# Reworking a minibinder against a Virgisporangium sulfate transporter

The starting design is a helical minibinder of 86 residues. Its target is a sulfate transporter from Virgisporangium, and the sequence used may be just one domain of that protein.

Target sequence: MKALQSTVDGELTIVTVAAQNQRLQALLTGDAAVSVDLSGVTEVDTAGLQVLLLAVREAERVGVPLQFHSPSAPVRAVLDLTGLTDEVCSPEMSQA

Starting binder: MSFREALEEYRDAALSLRRNGYSAEIAVLILFSGTHGYIKEALNDLLDAIEEAEENGDFEEAERKREELQDMLDATLEVLEEIQRA

In silico complex, binder last:
Amino acid sequence: MKALQSTVDGELTIVTVAAQNQRLQALLTGDAAVSVDLSGVTEVDTAGLQVLLLAVREAERVGVPLQFHSPSAPVRAVLDLTGLTDEVCSPEMSQA
Amino acid sequence: MSFREALEEYRDAALSLRRNGYSAEIAVLILFSGTHGYIKEALNDLLDAIEEAEENGDFEEAERKREELQDMLDATLEVLEEIQRA
């Protein structure tokens, strides 16, 4: 069973958060591990951060391995300010 | 109205939407857009305050505000989880 590959591109803000949440949550309904590339995120606010955190919490609850990786500068800035980088982008023991 | 009181009010509204057949996506949108985006703006304002404190070198204040933000994020996430499960 191979890992699902997905991306988040563009804004991860209140304008897009409902659709982005729906997409992310749908990835977690199967059995496959999920890998999500964040390098295309151009803007993020706290609503967008909440969607990322919700995905992490739901993945843990249902037992789906989830990895967010390659955070763009806006994503890194928000994660650094909030102190939540490891909560969101904590890969399986950070091999890189 | 305090953040926690607003969050409780929007939680009740979002869960009511779920019980009436609306998707979790729509209920989540209502949570963040309610009363002109009050929840989102309160969280964003606190994020800005952390950045300002760090820029001013007041790292003790920045850490206090970071803890406050994390508490508010946790409370909001619990609501989001309820909405998803509904």
């Amino acid at each position: 069973m191979k890992a699902l590959q997905s991306t988040v591109d563009g804004e991860l803000t209140i304008v897009t958060v409902a659709a982005q949440n729906q997409r992310l949550q749908a990835l977690l309904t199967g059995d496959a591990a999920v890998s999500v590339d964040l390098s295309g995120v151009t803007e993020v606010d706290t609503a967008g951060l909440q969607v990322l955190l919700l995905a992490v919490r739901e993945a843990e609850r249902v037992g789906v391995p989830l990895q967010f990786h390659s955070p763009s500068a806006p994503v890194r800035a928000v994660l650094d300010l909030t102190g939540l980088t490891d909560e969101v982008c904590s890969p399986e023991m950070s091999q890189a | 109205m305090s953040f926690r009181e607003a969050l409780e009010e929007y939680r009740d509204a979002a869960l009511s939407l779920r019980r009436n057949g609306y998707s979790a996506e729509i209920a989540v949108l209502i949570l963040f857009s309610g009363t002109h985006g009050y929840i989102k703006e309160a969280l964003n304002d606190l994020l800005d305050a952390i950045e300002e404190a760090e820029e001013n070198g007041d790292f003790e204040e920045a850490e206090r505000k970071r803890e406050e933000l994390q508490d508010m994020l946790d409370a909001t996430l619990e609501v989001l989880e309820e909405i998803q499960r509904a």

The binder meets the target with its second and third helices. On helix 2, Phe32 rests against the target's Ile14, Ala47 and Gln50, while Leu43 and Leu47 touch Thr46 and Leu81 respectively. Helix 3 runs along the target helix carrying Gln50, Leu53, Leu54 and Arg57, and its Arg66 and Gln70 hydrogen-bond to the target's backbone at Leu81 and Thr82.

Nothing here was measured in a lab: every structure and every effect on binding comes from a computer model. Each candidate is built from the best design so far and compared with it.

## Glu25 to Ser and Glu81 to Gln

The first candidate removes two negative charges from the binder. Glu25 lies against the target's Ala18 and Gln22, and Glu81 against Arg57.

With both swaps, predicted affinity decreases. The model cannot place this binder with confidence, so there are no new contacts to read, and neither swap can be singled out.

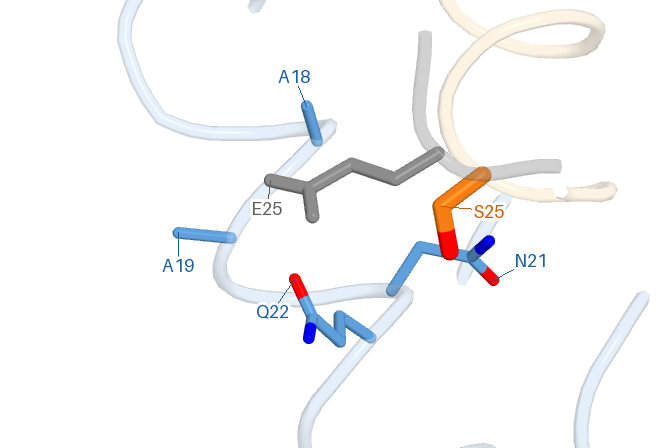
Glu25 to Ser near the target's Ala18, Ala19, Asn21 and Gln22, with the old side chain in gray, the new one in orange and target residues in blue. Here and below, any dashes link polar atoms that lie close in one sampled model; only those that persist from model to model count as bonds in the text.

## Glu51 to Ala

The binder's Glu51, on helix 2, makes no lasting contact with the target.

The alanine variant is predicted to be a weaker binder than the starting design, and its placement is uncertain. The contacts do not explain the drop.

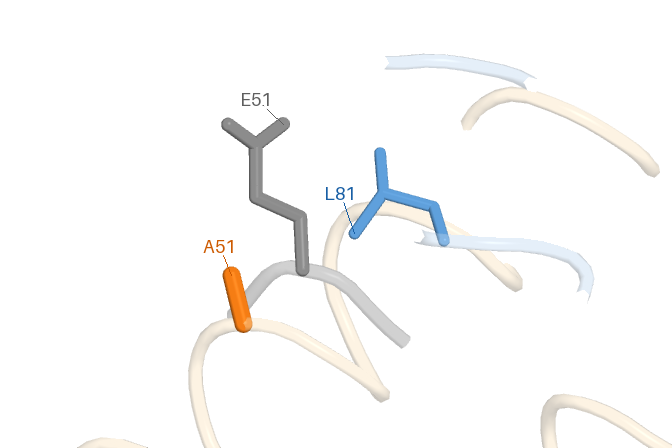
Glu51 to Ala, overlaid on the earlier pose, with the target's Leu81.

## Asn44 to Ser and Arg66 to Tyr

The binder's Asn44 has no regular partner. Arg66 hydrogen-bonds to the backbone of the target's Leu81 and leans on Thr82.

Predicted affinity is much worse, with no reliable pose. Arginine's long reach and charged tip suit an exposed backbone carbonyl, and a stiff tyrosine may be a poor substitute, though the serine could also contribute.

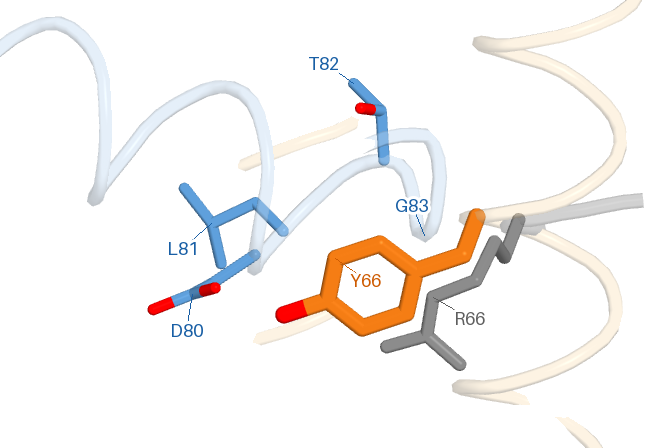
Arg66 to Tyr, overlaid on the earlier pose, beside the target's Asp80, Leu81, Thr82 and Gly83.

## Leu73 to Met and Leu77 to Met

Both leucines sit on the binder's helix 3. Leu73 touches the target's Gln50, while Leu77 nestles among Gln50, Leu53, Leu54 and Arg57.

With two methionines, affinity will probably fall sharply, and the model finds no convincing arrangement. Methionine keeps the greasy character but changes the shape, so hydrophobicity alone seems insufficient at one or both positions.

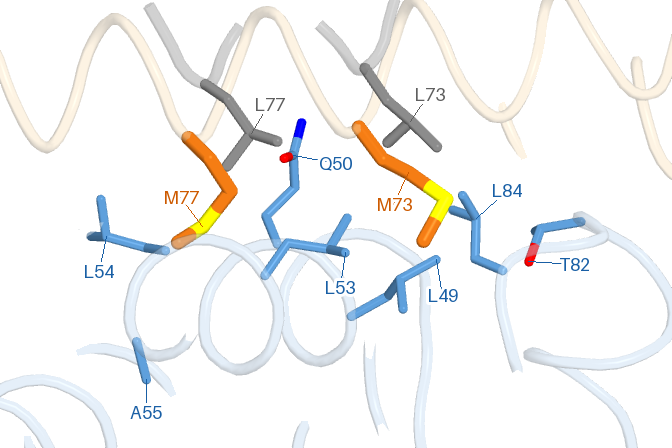
Leu73 to Met and Leu77 to Met, overlaid on the earlier pose, with target residues including Gln50, Leu53, Leu54 and Thr82.

## Leu77 to Asp

Here the binder's Leu77 changes alone, in the same spot between the target's Gln50, Leu53, Leu54 and Arg57.

This variant is predicted to bind far more weakly, again without a dependable pose. Aspartate is short and charged, and shedding its water beside two target leucines is probably costly, even with Arg57 nearby.

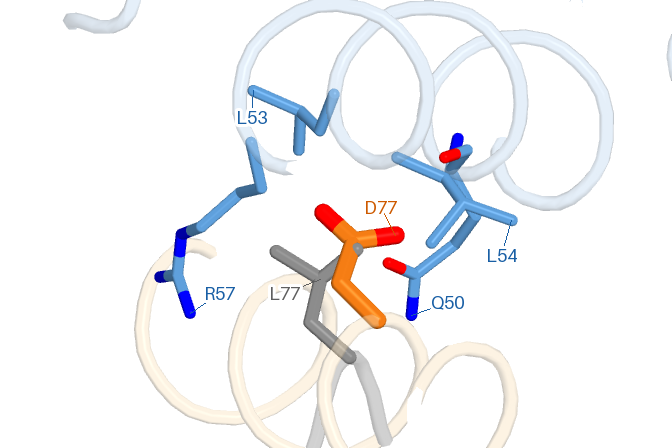
Leu77 to Asp, overlaid on the earlier pose, among the target's Gln50, Leu53, Leu54 and Arg57.

## Leu43 to Tyr and Leu77 to Phe

Two binder leucines become aromatic: Leu43, which touches the target's Thr46, and Leu77, which faces the patch around Leu53 and Leu54.

The model expects a large loss of affinity and cannot settle on a pose. The rings may be too bulky for closely packed helices, although either one could be responsible.

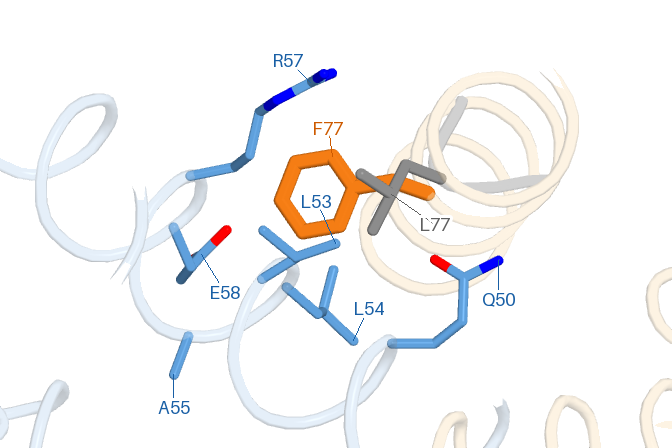
Leu77 to Phe, overlaid on the earlier pose, with target residues including Gln50, Leu53, Leu54 and Arg57.

## Leu29 to Phe and Gln84 to Ser

The binder's Leu29 only grazes the target's Ala18. Gln84, near the end of helix 3, lies against Gln25 and Leu54.

With this pair, affinity will probably drop steeply, and the binder's position becomes unclear. Phenylalanine might crowd the interface, or serine might fall short of glutamine's partners. The starting design remains the best so far.

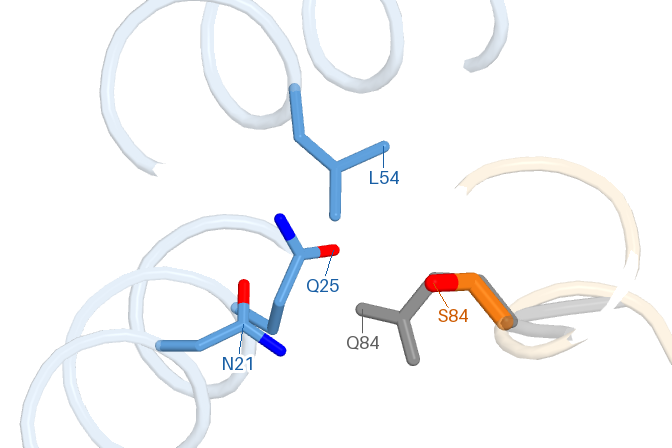
Gln84 to Ser, with the target's Asn21, Gln25 and Leu54.

## Asn44 to Glu and Glu54 to Arg

Both positions are on the binder's helix 2, and neither original residue consistently reaches the target.

This candidate is predicted to be a stronger binder, and it becomes the best design so far. Glu44 hydrogen-bonds to the side chain and backbone of the target's Thr46, despite sitting close to the like-charged Asp45. Arg54 forms a salt bridge and a backbone hydrogen bond with Asp80 and touches Leu81. The binder's Lys40 also pairs with Asp45.

The likely benefit is that helix 2 now engages more of the target's polar groups. The swaps came together, so they share the credit and both carry forward.

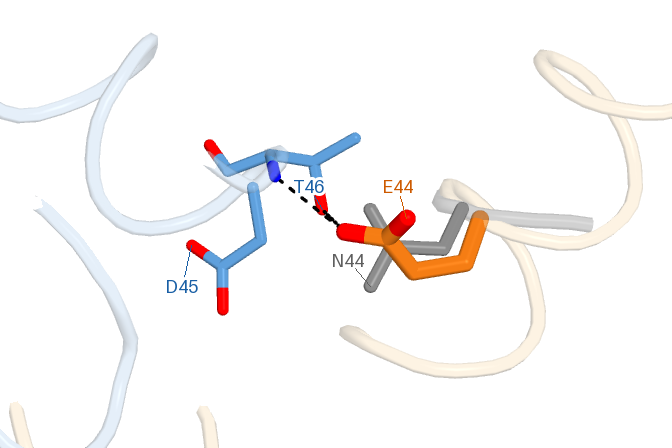
Asn44 to Glu beside the target's Asp45 and Thr46.

## Glu78 to Asp

The binder's Glu78, on helix 3, just brushes the target's Arg57.

Predicted affinity holds about steady. Asp78 makes a salt bridge with Arg57, and the binder's Arg66 gains a hydrogen bond to the backbone of Asp80. An exposed ion pair competes with water, which may be why it adds little. Glu78 stays.

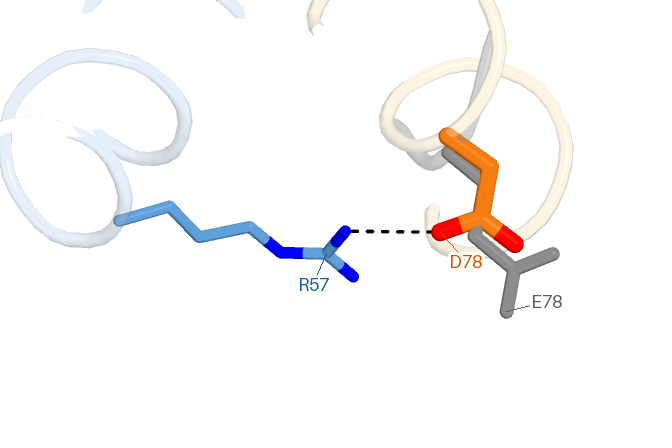
Glu78 to Asp next to the target's Arg57.

## Leu77 to Gln

In the best design so far, the binder's Leu77 contacts the target's Leu53, Leu54 and Arg57.

With glutamine here, affinity will probably rise substantially. Gln77 hydrogen-bonds to both the side chain and backbone of the target's Gln50 while still touching Leu53. Helix 2 adjusts too: His36 meets the target's Ile14 and hydrogen-bonds to Asp45, Phe32 reaches Val17, and Lys40 lets go of Ile14 and Asp45.

Glutamine is uncharged and longer than aspartate, and it has a hydrogen-bonding tip that methionine and phenylalanine lack. That combination plausibly suits a spot where a polar residue borders a greasy patch, though those other swaps were made on the starting design. Gln77 carries forward.

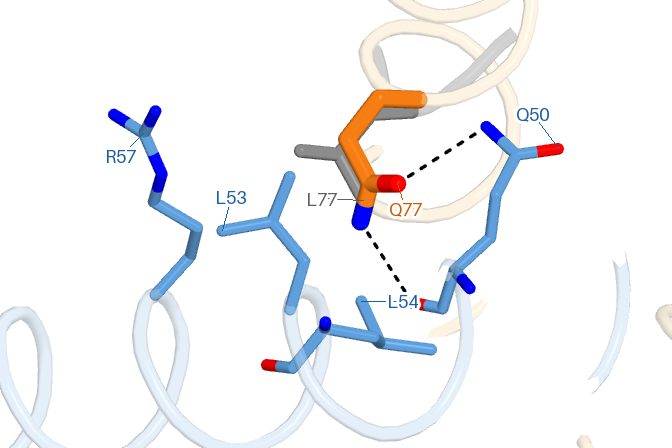
Leu77 to Gln among the target's Gln50, Leu53, Leu54 and Arg57.

## Glu51 to Ala, with Glu44, Arg54 and Gln77 in place

The binder's Glu51 still has no regular contact with the target.

This time the alanine variant is predicted to bind about as well as the best design so far, and it is not adopted. Ala51 does not engage the target either. Since the same swap hurt the starting design, its effect appears to depend on the rest of the binder.

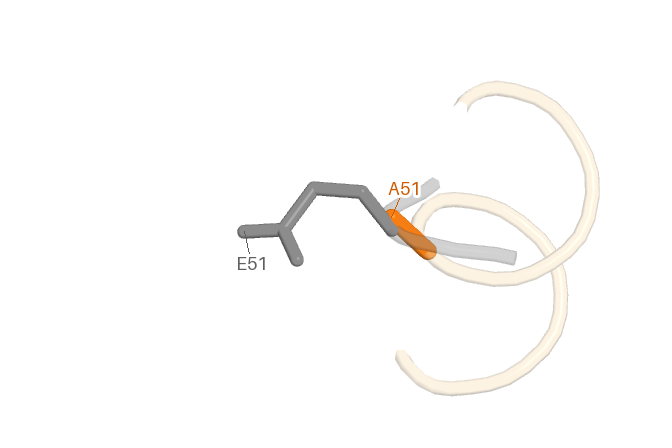
Glu51 to Ala, with no target residue close enough to draw.

## Lys40 to His

The binder's Lys40 sits one helical turn from His36 and now has no steady partner on the target.

Predicted affinity worsens. His40 touches the target's Ile14 and Asp45 and hydrogen-bonds to Asp45, but His36 loses exactly those contacts. The binder's Glu44 regains hydrogen bonds to Thr46, along with its unfavorable closeness to Asp45. The two histidines seem to compete for one site, which may be better served from position 36.

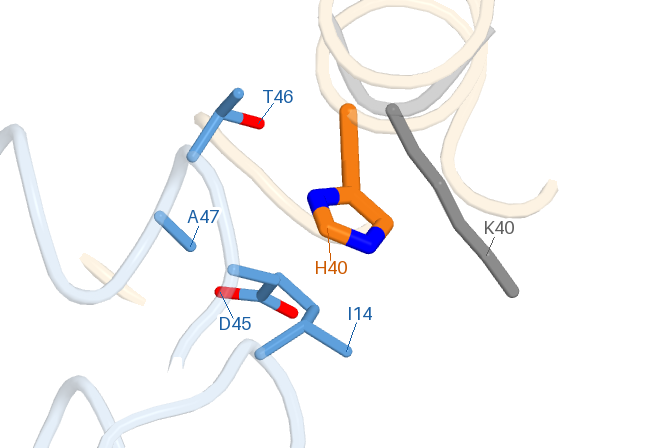
Lys40 to His, with the old binder overlaid on the new pose, near the target's Ile14, Asp45, Thr46 and Ala47.

## Glu25 to Ser

Now the binder's Glu25, which rests on the target's Ala18 and Gln22, changes by itself.

With serine here, affinity will probably increase. Ser25 keeps both contacts and adds hydrogen bonds to the target's Asn21 and the backbone of Gln22. A small hydroxyl likely fits this close approach better than a long, charged side chain.

The swap joins the best design so far. Its earlier loss came with a second swap and on a different background, so that result said little about serine alone.

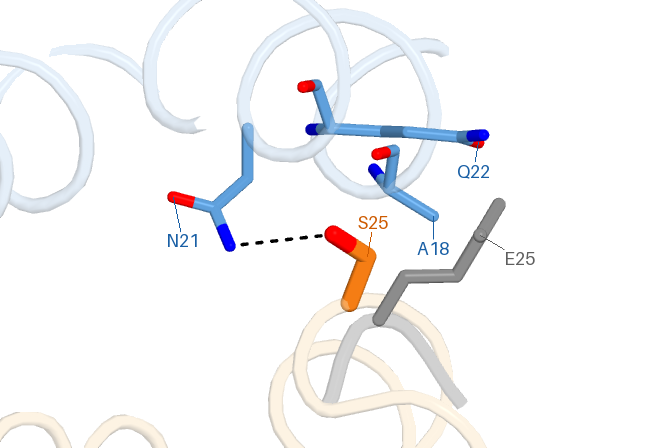
Glu25 to Ser beside the target's Ala18, Asn21 and Gln22.

## Lys40 to His, with Ser25 in place

In the updated binder, Lys40 still makes no lasting contact with the target.

The histidine variant is again predicted to be weaker. His40 takes over the target's Ile14 and Asp45 from His36, and the binder's Glu44 ends up near the negative Asp45. Added packing, from Leu29 onto the target's Val17 and Leu43 onto Thr46, apparently does not compensate. The repeat supports the idea of competing histidines.

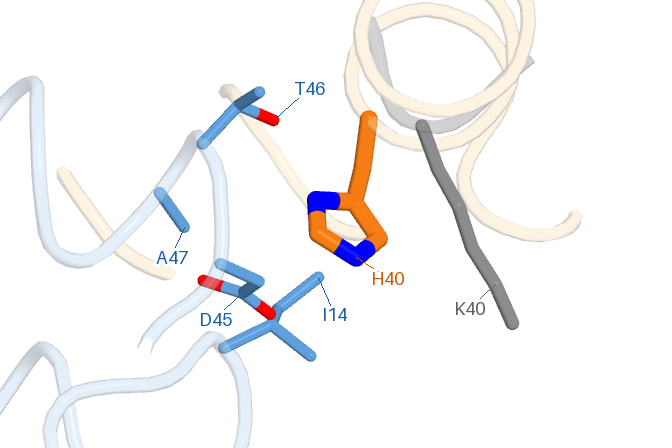
Lys40 to His, with the old binder overlaid on the new pose, beside the target's Ile14, Asp45, Thr46 and Ala47.

## Asp74 to Glu

The binder's Asp74 formed a salt bridge with the target's Arg57 at the start, but has no steady partner in the best design so far.

The model expects affinity to decline. The longer Glu74 does restore the salt bridge. Over on helix 2, however, His36 loses its packing on the target's Ile14 and its hydrogen bond to Asp45, and Phe32 leaves Val17, as Lys40 and Leu29 move in. Reaching Arg57 may shift the binder out of a better overall fit, so Asp74 stays.

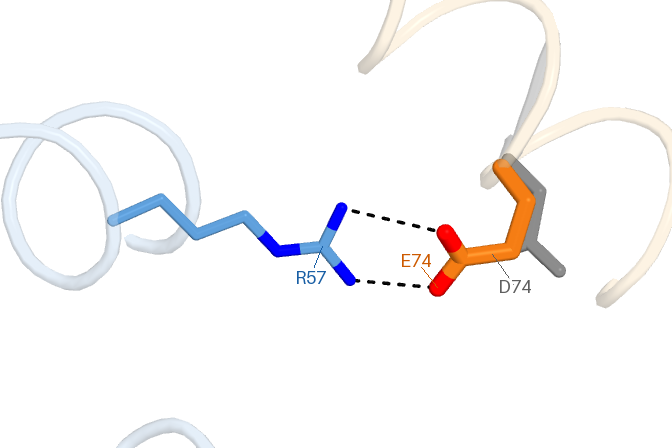
Asp74 to Glu with the target's Arg57.

## Val28 to Ile and Arg66 to Gln

The binder's Val28 makes only glancing contact with the target's Asn21 and Leu54. Arg66 still hydrogen-bonds to the backbone of Leu81.

With both swaps, affinity will probably plunge, and no trustworthy pose emerges. Both candidates that replace Arg66 suffer large predicted losses, which suggests that its reach and charge matter. Each includes a second swap, though, and here the larger isoleucine could be crowding the target.

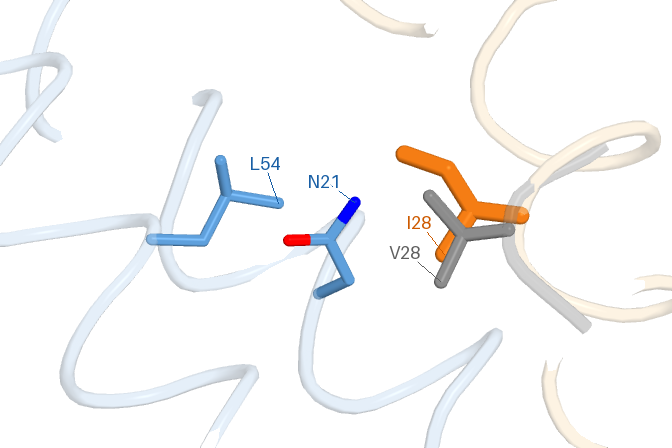
Val28 to Ile, overlaid on the earlier pose, near the target's Asn21 and Leu54.

## Glu81 to Gln

The binder's Glu81 lies against the target's Leu54 and Arg57 and forms a salt bridge with the arginine.

The glutamine variant shows no real difference in predicted binding, so Glu81 is retained. Gln81 keeps the packing without the salt bridge, suggesting that the charge is dispensable here. Elsewhere, Gln77 gains contact with the target's Leu54 and a hydrogen bond to the backbone of Gln50, while His36 loses its hydrogen bond to Asp45. These changes may offset each other.

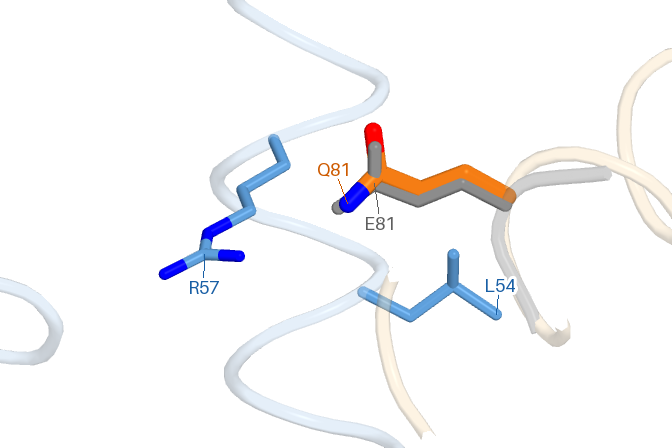
Glu81 to Gln beside the target's Leu54 and Arg57.

## The resulting design

The best design overall carries Glu25 to Ser, Asn44 to Glu, Glu54 to Arg and Leu77 to Gln. It is predicted to bind far better than the starting design, and the model is confident in its interface.

Final binder: MSFREALEEYRDAALSLRRNGYSASIAVLILFSGTHGYIKEALEDLLDAIEEARENGDFEEAERKREELQDMLDATQEVLEEIQRA

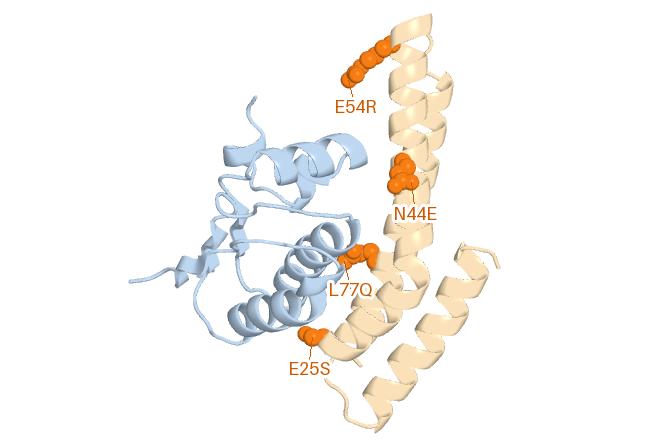
The whole final complex, with the target in pale blue, the binder in pale orange and the side chains that differ from the start as orange spheres.

## What this target wants from a binder

The predictions favor hydrophobic packing interspersed with uncharged hydrogen-bonding groups. The clearest preference is for glutamine at binder position 77, bonding to the target's Gln50 while resting on Leu53. Position 25 favors a small serine that can bond to Asn21 and the backbone of Gln22. Glu44 and Arg54 help as a pair, although neither holds a steady contact in the final model, leaving their lasting role uncertain.

On helix 2, the modelled interface relies on the ring of Phe32 against the target's Ile14, Val17, Ala47 and Gln50, on His36 at Ile14 and Asp45, and on Leu43 and Leu47 against Leu81. On helix 3, Arg66 and Gln70 bond to the target's backbone, Leu73 and Leu80 pack around Gln50, and Gln84 reaches Asn21. These roles come mostly from the structures, since none of these positions was changed alone.

The predictions argue against aspartate at binder position 77 and a competing histidine at 40. Less certainly, because the swaps came in pairs, they discourage replacing Arg66, shortening Gln84, putting methionines at 73 and 77, or adding bulk at 28, 29, 43 or 77. They also give no reason to chase salt bridges with the target's Arg57: adding one left predicted binding unchanged or worse, and removing one made little difference.